The target is a signal transduction histidine kinase dimerisation/phosphoacceptor domain-containing protein from Bacteriovoracaceae, and the sequence may be one domain of it. Domains of this family are typically helical and carry the histidine that receives phosphate.

Target sequence: MLNSQNEKDLGTQVLVHDINSSLSALQGALEVIKDEWRSNPELVEKILPLTLEKINQLHLQLNNYRNFQHKFPLLKNR

The starting binder is a minibinder of 81 residues.

Starting design: MSLIDFILGQLLGIRKSVAELKEAYRRDGKDPEVRRFIEFLDRFHEQLDDLIFLAIAIAIDIWRERRRKKKKKKKKKKKKK

In silico complex, binder last:
Amino acid sequence: MLNSQNEKDLGTQVLVHDINSSLSALQGALEVIKDEWRSNPELVEKILPLTLEKINQLHLQLNNYRNFQHKFPLLKNR
Amino acid sequence: MSLIDFILGQLLGIRKSVAELKEAYRRDGKDPEVRRFIEFLDRFHEQLDDLIFLAIAIAIDIWRERRRKKKKKKKKKKKKK
């Protein structure tokens, strides 16, 4: 029926789920940093670069989400 | 609430957590290692703001698409009459 709309909806769900997973990981890492930075700064030093890697991953995931929306914004009549 | 609105809310919450952490580090003073953490958190904060702006752009794209779909449905109803 509307296969392009169904593909957009399924692709959007996968991308949003991946983005939410990355957000949860970043939030968890920041909570560990908040709890440990006074008592265990060496652990925090190891975790901080991982949070930057996760932000870079989120940039890619959000750009993919935006590009996916642009790929299907012109749904032609069928 | 749209999924992008949820993502934006989560990013703003993370931004608040980073700001609170930066303030806590500043209270512990002039230790050079503490200053290195603050500098890292400043850089992280800037990259997080870039990500938030991207999420806002996506939210605007979705709102514009919904408006176009609403106009398209109105035109179809008029032509059927």

Two binder helices lay along a helical surface of the target. From the first, Leu3, Ile7, Leu11, Ile14, Val18 and Leu21 formed a greasy stripe against target residues running from Val16 to Trp37, and Tyr25 and Asp28 reached the target's Trp37. From the second, Phe37, Phe40, Phe44, Leu51, Leu54 and Ile58 covered a stretch from the target's Glu45 to Arg66. Polar contacts were fewer: binder Gln10 with target Gln27, binder Asp28 with target Arg38, and binder Asp61 with target Arg66. All the structures and binding outcomes here were computed, drawn from a structure prediction model's scoring of the interface, and none was measured. Each trial altered the best design so far, and an edit was kept only if the prediction improved.

The first trial was glutamine 10 to arginine, on the binder's first helix. Gln10 made one hydrogen bond, to the target's Gln27. The interaction between the target and the arginine variant was predicted to benefit, so Arg10 was carried forward. The new side chain hydrogen-bonded to the target's Asn20, Ser24 and Gln27, and to the backbone of Asn20, while also lying against Leu23. Arginine's length and several polar groups probably let it serve this polar patch more fully than glutamine had.

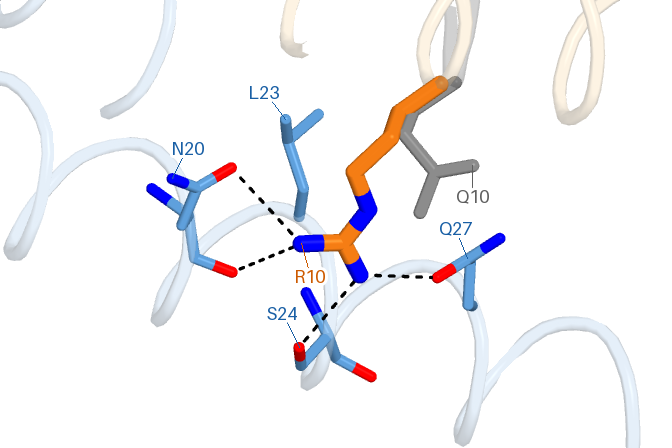
Glutamine 10 to arginine, with the old side chain in gray, the new one in orange and the target's Asn20, Leu23, Ser24 and Gln27 in blue. Here and below, any dashes link polar atoms that lie close in one sampled model; the text goes by what most predictions agree on, which may be fewer bonds.

Trial 2 was aspartate 61 to glycine, near the far end of the second helix. Asp61 formed a salt bridge with the target's Arg66 and a hydrogen bond with its His70. As a binder against the target, the glycine variant was predicted to be a large regression from the best design so far, and Asp61 stayed. The model could no longer place the binder with confidence, so there were no new contacts to read. Glycine has no side chain to carry a charge, and losing the partner for Arg66 is a likely part of the cause.

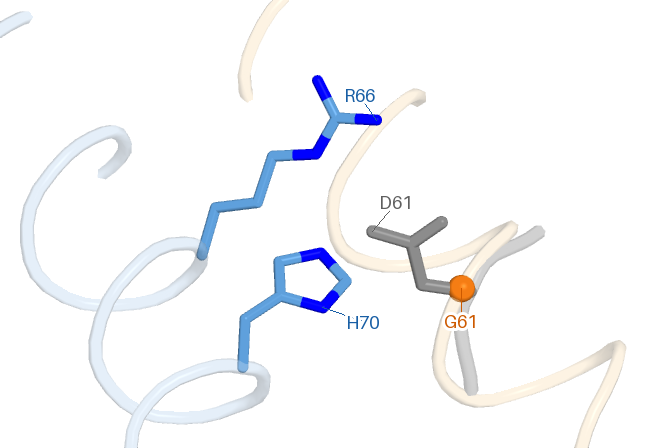
Aspartate 61 to glycine, laid onto the earlier design's pose, with the target's Arg66 and His70.

Trial 3 combined four edits: leucine 11 to phenylalanine on the first helix, and glutamate 33 to glutamine, phenylalanine 37 to arginine and leucine 54 to tyrosine on the second. Leu11 touched the target's Leu23; Glu33 sat near Glu45, a like charge; Phe37 lay against Ile33, Val44 and Leu48; and Leu54 met Leu62 and Asn63. Next to the best design so far, this variant was predicted to bind the target far worse, and it was dropped. No reliable pose came back. Putting a charged arginine where Phe37 had met greasy residues may have hurt, but the four effects cannot be separated.

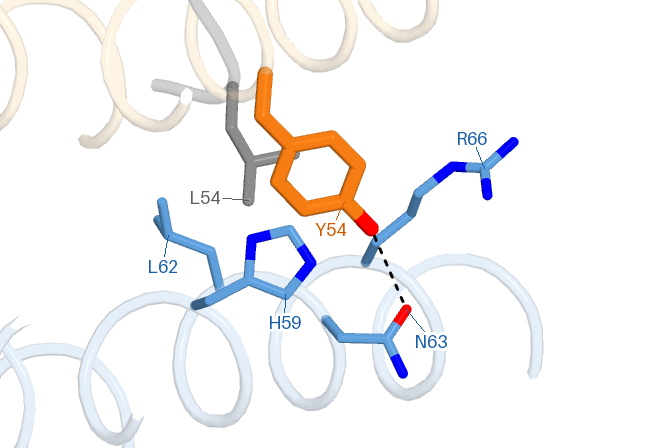
Leucine 54 to tyrosine, with the target's His59, Leu62, Asn63 and Arg66.

Trial 4 also made four edits: isoleucine 7 to alanine and leucine 11 to arginine on the first helix, with glutamate 33 to aspartate and alanine 57 to tyrosine on the second. Ile7 was in contact with the target's Val16, Ile19 and Leu23, and Leu11 with Leu23. Glu33 was near the like-charged Glu45, and Ala57 only grazed Arg66. With these edits, the binder was predicted to rank far below the best design so far, which stood unchanged. The model settled on no dependable arrangement. Two greasy side chains had been shortened or replaced by a charge, a plausible source of the loss, though no single edit can be blamed.

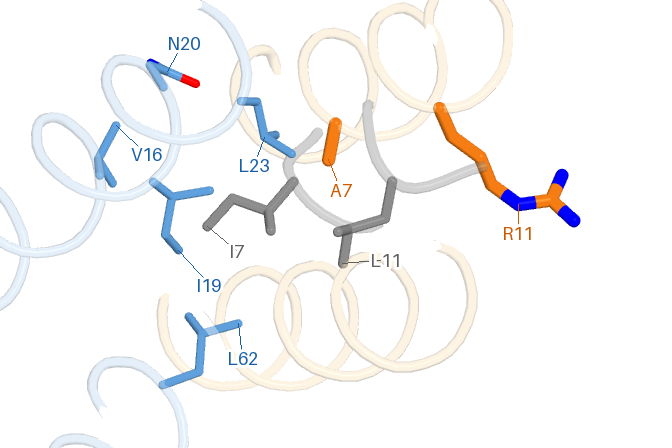
Isoleucine 7 to alanine and leucine 11 to arginine, with the target's Val16, Ile19, Asn20, Leu23 and Leu62.

Trial 5 brought together leucine 21 to phenylalanine and alanine 24 to proline on the first helix, and phenylalanine 44 to lysine and isoleucine 58 to glutamate on the second. Leu21 rested on the target's Ile33 and Lys34, and Ala24 lightly touched Trp37. Phe44 filled a site lined by Leu26, Leu30, Thr51 and Ile55, while Ile58 met Leu62, Tyr65 and Arg66. The variant's affinity for the target was estimated to be much lower than that of the best design so far, and none of the edits was kept. The binder's placement was again uncertain. Proline tends to disrupt helices, and two charges had replaced greasy side chains; any of these could have contributed.

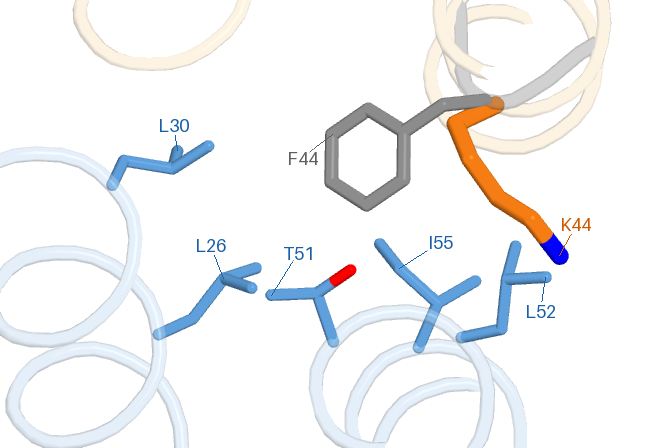
Phenylalanine 44 to lysine, laid onto the earlier design's pose, with the target's Leu26, Leu30, Thr51, Leu52 and Ile55.

Trial 6 was glutamate 33 to tyrosine, at the start of the second helix. Glu33 sat close to the target's Glu45, with both carrying negative charge. The interaction between the target and the tyrosine variant was predicted to be unaffected, so Glu33 remained. Tyr33 made only slight contact with the target's Pro41 and Glu45. Removing the like charge brought no visible gain, perhaps because the position had little hold on the target either way.

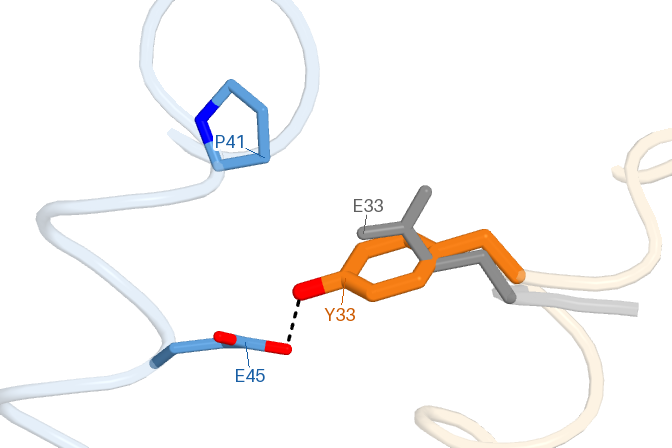
Glutamate 33 to tyrosine, with the target's Pro41 and Glu45.

Trial 7 was arginine 10 to asparagine, on the first helix. Arg10 held the target's Asn20, Ser24 and Gln27 through hydrogen bonds and lay against Leu23. As a binder against the target, the asparagine variant was predicted to be a large regression from the best design so far, and Arg10 stayed. Asn10 made only faint contact with Asn20 and Leu23, and the hydrogen bonds were gone. Asparagine is polar but much shorter, so it probably could not reach the same partners.

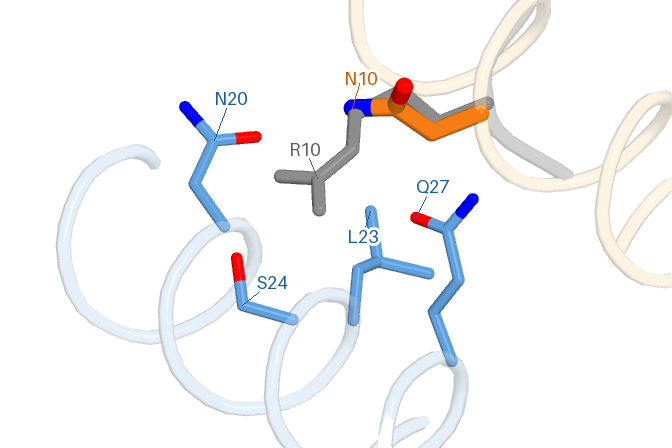
Arginine 10 to asparagine, with the target's Asn20, Leu23, Ser24 and Gln27.

Trial 8 joined leucine 11 to alanine, isoleucine 14 to glutamine and aspartate 28 to methionine on the first helix with phenylalanine 40 to methionine on the second. Leu11 touched the target's Leu23, and Ile14 touched Leu26 and Gln27. Asp28 paired with Arg38 and lay on Trp37, and Phe40 covered Leu48 and Leu52. Next to the best design so far, this variant was predicted to bind the target far worse, and it was set aside. The binder had moved to a different pose: Met40 now met the target's Val16, Met28 brushed Leu74, and Ala11 and Gln14 had no steady contact. Smaller or more polar side chains on the first helix may have loosened its grip, but the edits were not tested apart.

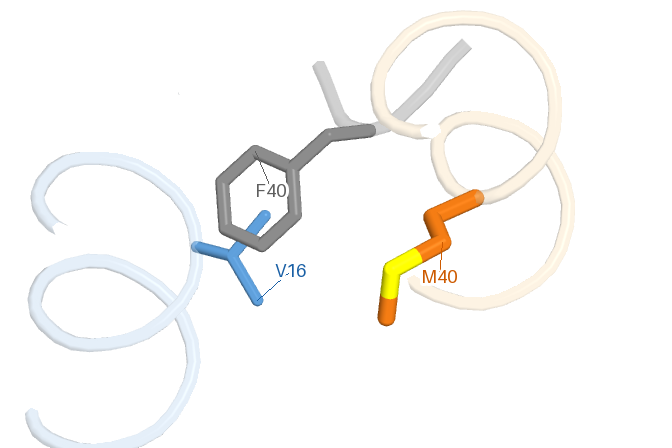
Phenylalanine 40 to methionine, with the old binder laid onto the new pose and the target's Val16.

Trial 9 was arginine 10 to lysine, which kept the positive charge. As before, Arg10 bonded with the target's Asn20, Ser24 and Gln27 and rested on Leu23. With lysine, the binder was predicted to rank below the best design so far, and Arg10 was retained. Lys10 still lay against Leu23 and Gln27 but made none of the hydrogen bonds. Charge alone was apparently not enough; lysine has a single charged amine, with fewer groups to share among several polar partners.

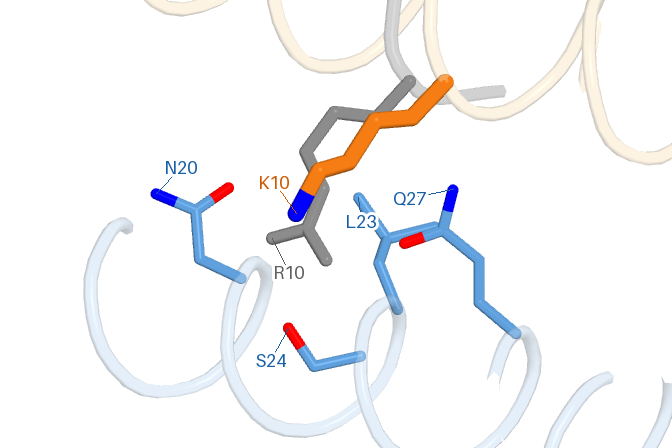
Arginine 10 to lysine, with the target's Asn20, Leu23, Ser24 and Gln27.

Trial 10 was aspartate 28 to glutamate, near the end of the first helix. Asp28 lay against the target's Trp37 and formed a salt bridge with Arg38. The glutamate variant's affinity for the target was estimated to be close to that of the best design so far, and Asp28 stayed. Glu28 kept both contacts. The two side chains carry the same charge and differ little in length, which fits the lack of change.

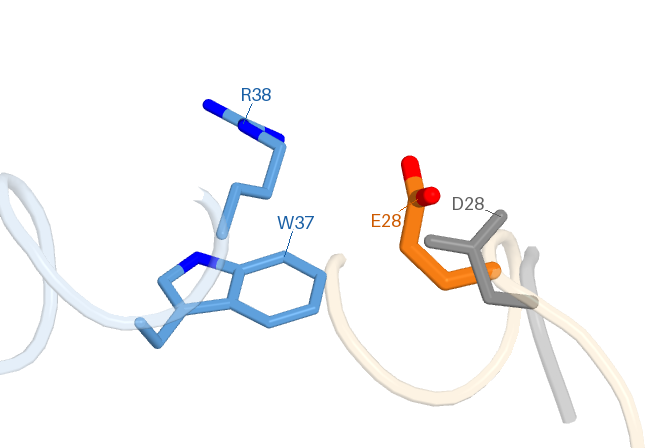
Aspartate 28 to glutamate, with the target's Trp37 and Arg38.

Trial 11 was isoleucine 4 to leucine, near the beginning of the first helix. Ile4 lay against the target's Tyr65. The interaction between the target and the leucine variant was predicted to suffer, and Ile4 was kept. Leu4 only skimmed Tyr65. The two side chains are equally greasy and the same size, so the difference in shape, with isoleucine branching nearer the backbone, probably mattered.

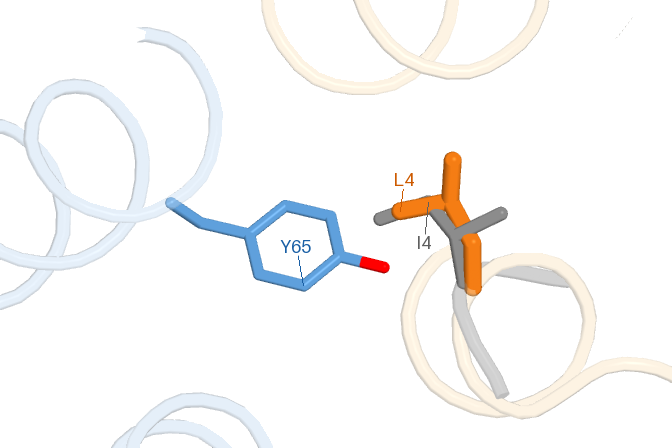
Isoleucine 4 to leucine, with the target's Tyr65.

Trial 12 was leucine 48 to threonine, in the middle of the second helix. Leu48 made only marginal contact with the target's Ile55. As a binder against the target, the threonine variant was predicted to be no change from the best design so far, and Leu48 remained. Thr48 had no steady contact with the target. With so little contact there at the outset, there was probably little to lose.

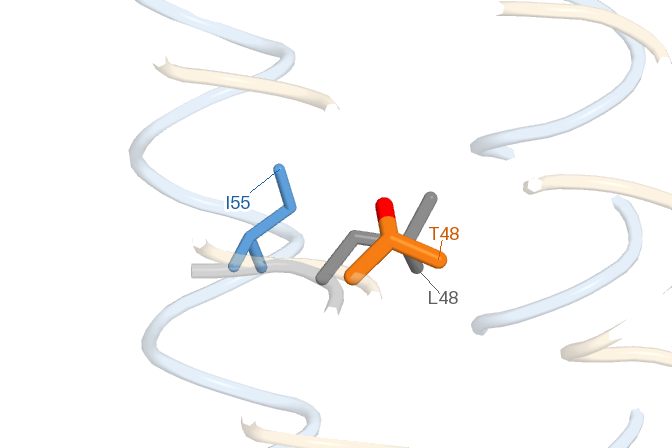
Leucine 48 to threonine, with the target's Ile55.

Trial 13 was leucine 3 to alanine, at the beginning of the first helix. Leu3 rested on the target's Val16. Next to the best design so far, the alanine variant was predicted to bind the target better, and Ala3 was carried forward. The smaller side chain still touched Val16, and elsewhere binder Asp61 came to lie against the target's His70. These contacts do not fully explain the gain; they show only that the bulk of leucine was not needed here.

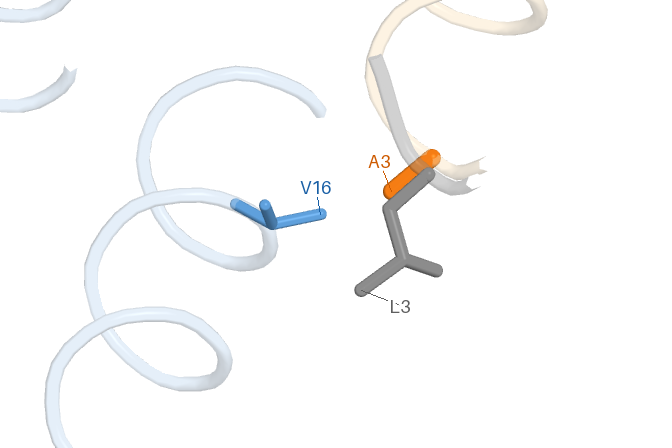
Leucine 3 to alanine, with the target's Val16.

Trial 14 put together arginine 10 to tryptophan on the first helix, aspartate 31 to glutamate in the loop, and phenylalanine 44 to glutamine and glutamine 47 to arginine on the second helix. Arg10 had its hydrogen bonds to the target's Asn20, Ser24 and Gln27 and its contact with Leu23. Asp31 had no steady contact, Phe44 sat among Leu26, Leu30, Thr51 and Ile55, and Gln47 touched Ile55. With these edits, the binder was predicted to rank alongside the best design so far, which was left as it was. Trp10 covered Asn20, Leu23, Ser24 and Gln27 and hydrogen-bonded to Gln27. Gln44 bonded to Thr51 and still touched Ile55, and Arg47 bonded to Asn56. Against that, binder Phe6 lost Asn20 and Asp61 lost its packing on His70. Gains and losses may have offset each other, with no way to divide them among the edits.

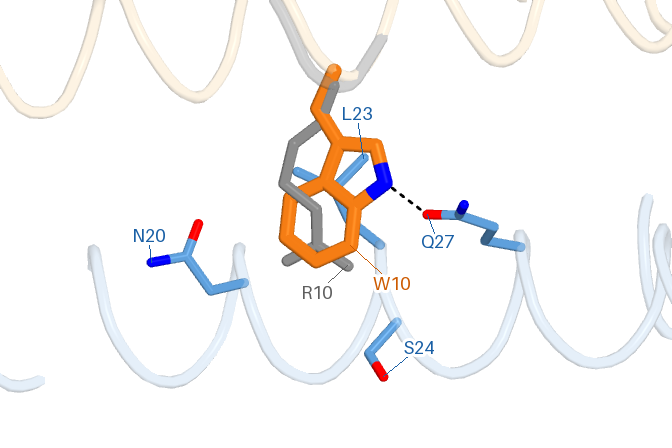
Arginine 10 to tryptophan, with the target's Asn20, Leu23, Ser24 and Gln27.

Trial 15 was isoleucine 14 to glycine, in the middle of the first helix. Ile14 lay against the target's Leu23 and Leu26. The glycine variant's affinity for the target was estimated to be much lower than that of the best design so far, and Ile14 stayed. The model gave no trustworthy placement. Glycine removes the greasy side chain and also makes a helix more flexible, and either effect could have undermined the interface.

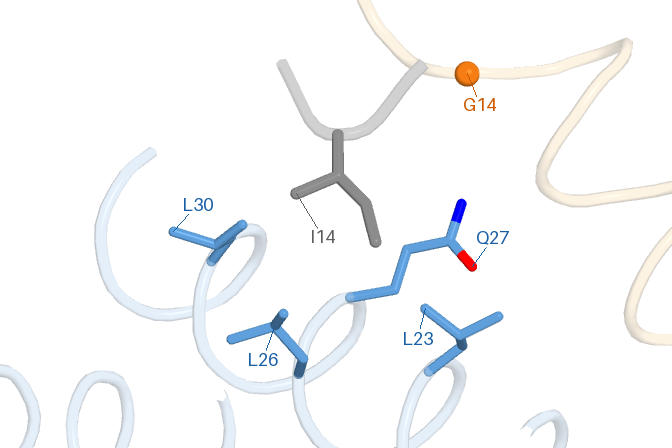
Isoleucine 14 to glycine, laid onto the earlier design's pose, with the target's Leu23, Leu26, Gln27 and Leu30.

Trial 16 was arginine 43 to aspartate, on the second helix. Arg43 just touched the target's Leu52. The interaction between the target and the aspartate variant was predicted to be unaffected, and Arg43 remained. Asp43 made the same slight contact. Even a reversal of charge made no difference, which suggests that no strong charged partner lay nearby.

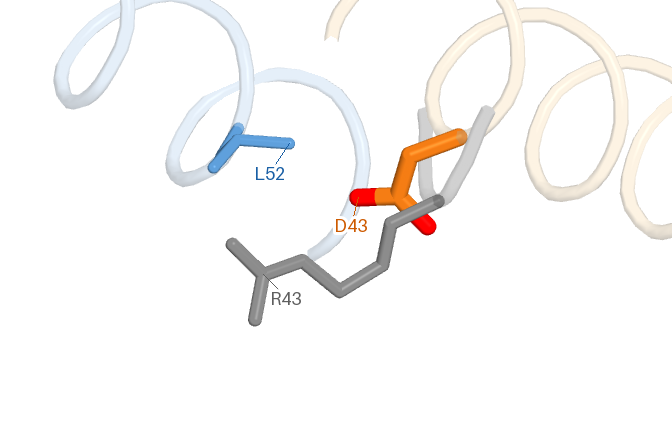
Arginine 43 to aspartate, with the target's Leu52.

Trial 17 was arginine 10 to histidine, on the first helix. Arg10 still carried its hydrogen bonds to the target's Asn20, Ser24 and Gln27 and its contact with Leu23. As a binder against the target, the histidine variant was predicted to be a regression from the best design so far, and Arg10 was retained. His10 kept only Leu23, and binder Asp61 lost its packing on His70. Histidine can form hydrogen bonds but is shorter than arginine, which may be why the polar partners were left unmet.

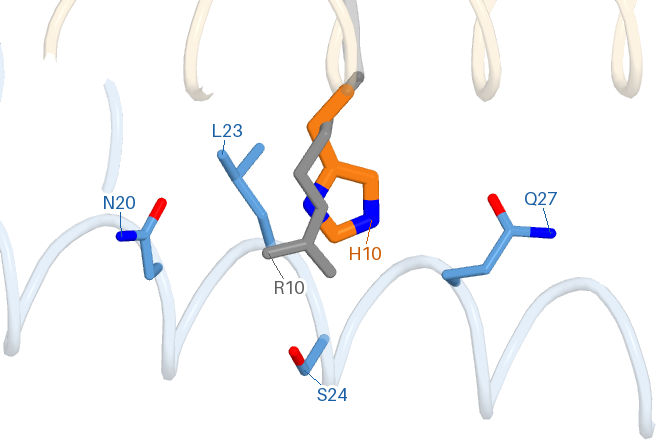
Arginine 10 to histidine, with the target's Asn20, Leu23, Ser24 and Gln27.

Trial 18 combined aspartate 28 to histidine on the first helix with phenylalanine 37 to threonine, phenylalanine 44 to glutamine and arginine 66 to glutamate on the second. Asp28 formed a salt bridge with the target's Arg38, and Phe37 lay against Trp37, Val44 and Leu48. Phe44 met Leu26, Leu30, Thr51 and Ile55, while the binder's Arg66 had no steady contact. Next to the best design so far, this variant was predicted to bind the target better, and all four edits were kept. His28 lay on Trp37, Thr37 barely reached Leu48, and Gln44 bonded to Thr51 while still touching Ile55. Elsewhere, binder Ala24 gained Trp37 and Gln47 gained a hydrogen bond to Asn56, while Arg36 lost a salt bridge with Glu45 and Leu51 lost Ile55. The new polar contacts may have helped, but the gain belongs to the set.

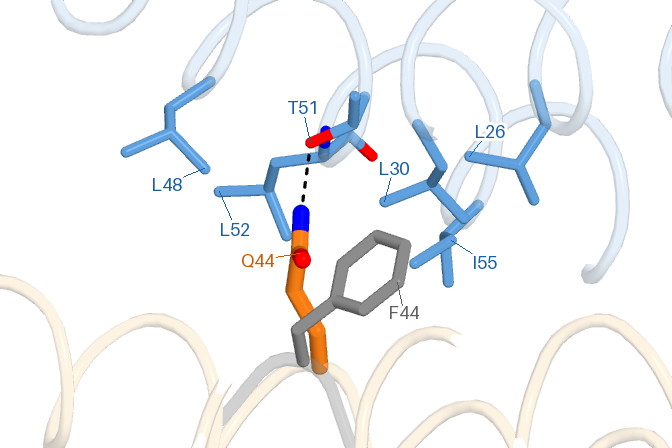
Phenylalanine 44 to glutamine, with the target's Leu26, Leu30, Leu48, Thr51, Leu52 and Ile55.

The variant from trial 18 was the overall best, and it was predicted to bind far better than the starting design. It carried Ala3, Arg10, His28, Thr37, Gln44 and Glu66.

Final design: MSAIDFILGRLLGIRKSVAELKEAYRRHGKDPEVRRTIEFLDRQHEQLDDLIFLAIAIAIDIWREERRKKKKKKKKKKKKK

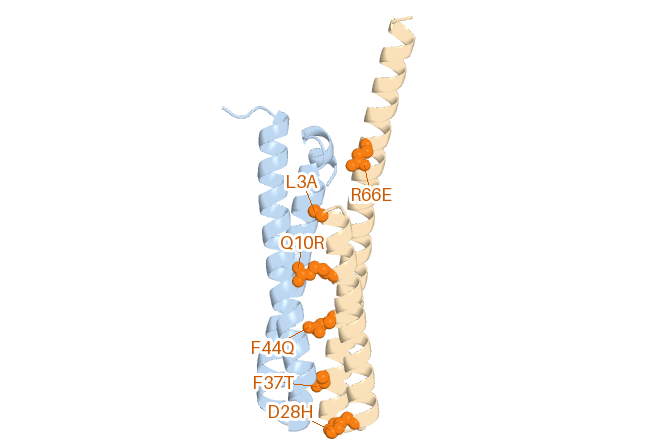
The whole final complex, with the target in pale blue, the binder in pale orange and the side chains that differ from the start as orange spheres.

Taken together, the predictions favor a binder that lays a greasy stripe along the target's helices and places a few well-matched polar groups beside it. Position 10 gave the clearest lesson. Facing the target's Asn20, Ser24 and Gln27, arginine was favored over glutamine, lysine, histidine and, by the widest margin, asparagine. Tryptophan there was tested only among other edits, which together made no difference.

On the first helix, position 14 needs a greasy side chain: glycine alone was strongly disfavored, and glutamine appeared in a set that failed. Position 4 favors isoleucine over leucine against Tyr65, while position 3 favors small alanine beside Val16. Ile7 and Leu11 are best left greasy, though their replacements failed only in company. Position 28 tolerates either acid, and histidine there belonged to a winning set.

On the second helix, an acid at position 61 suits the target's Arg66 and His70, and glycine should be avoided. Glutamine at position 44 appeared in one neutral set and one improved set, so a greasy side chain does not seem essential there; lysine appeared only in a failed set. Threonine at position 37 was likewise part of the improved set, while arginine there was part of a failed one. Leu51, Leu54 and Ile58 cover the target around Leu62, and the predictions give no reason to place a charge among them. Positions 33, 43 and 48 touch the target only lightly, and single edits there changed little, so they offer freedom more than affinity.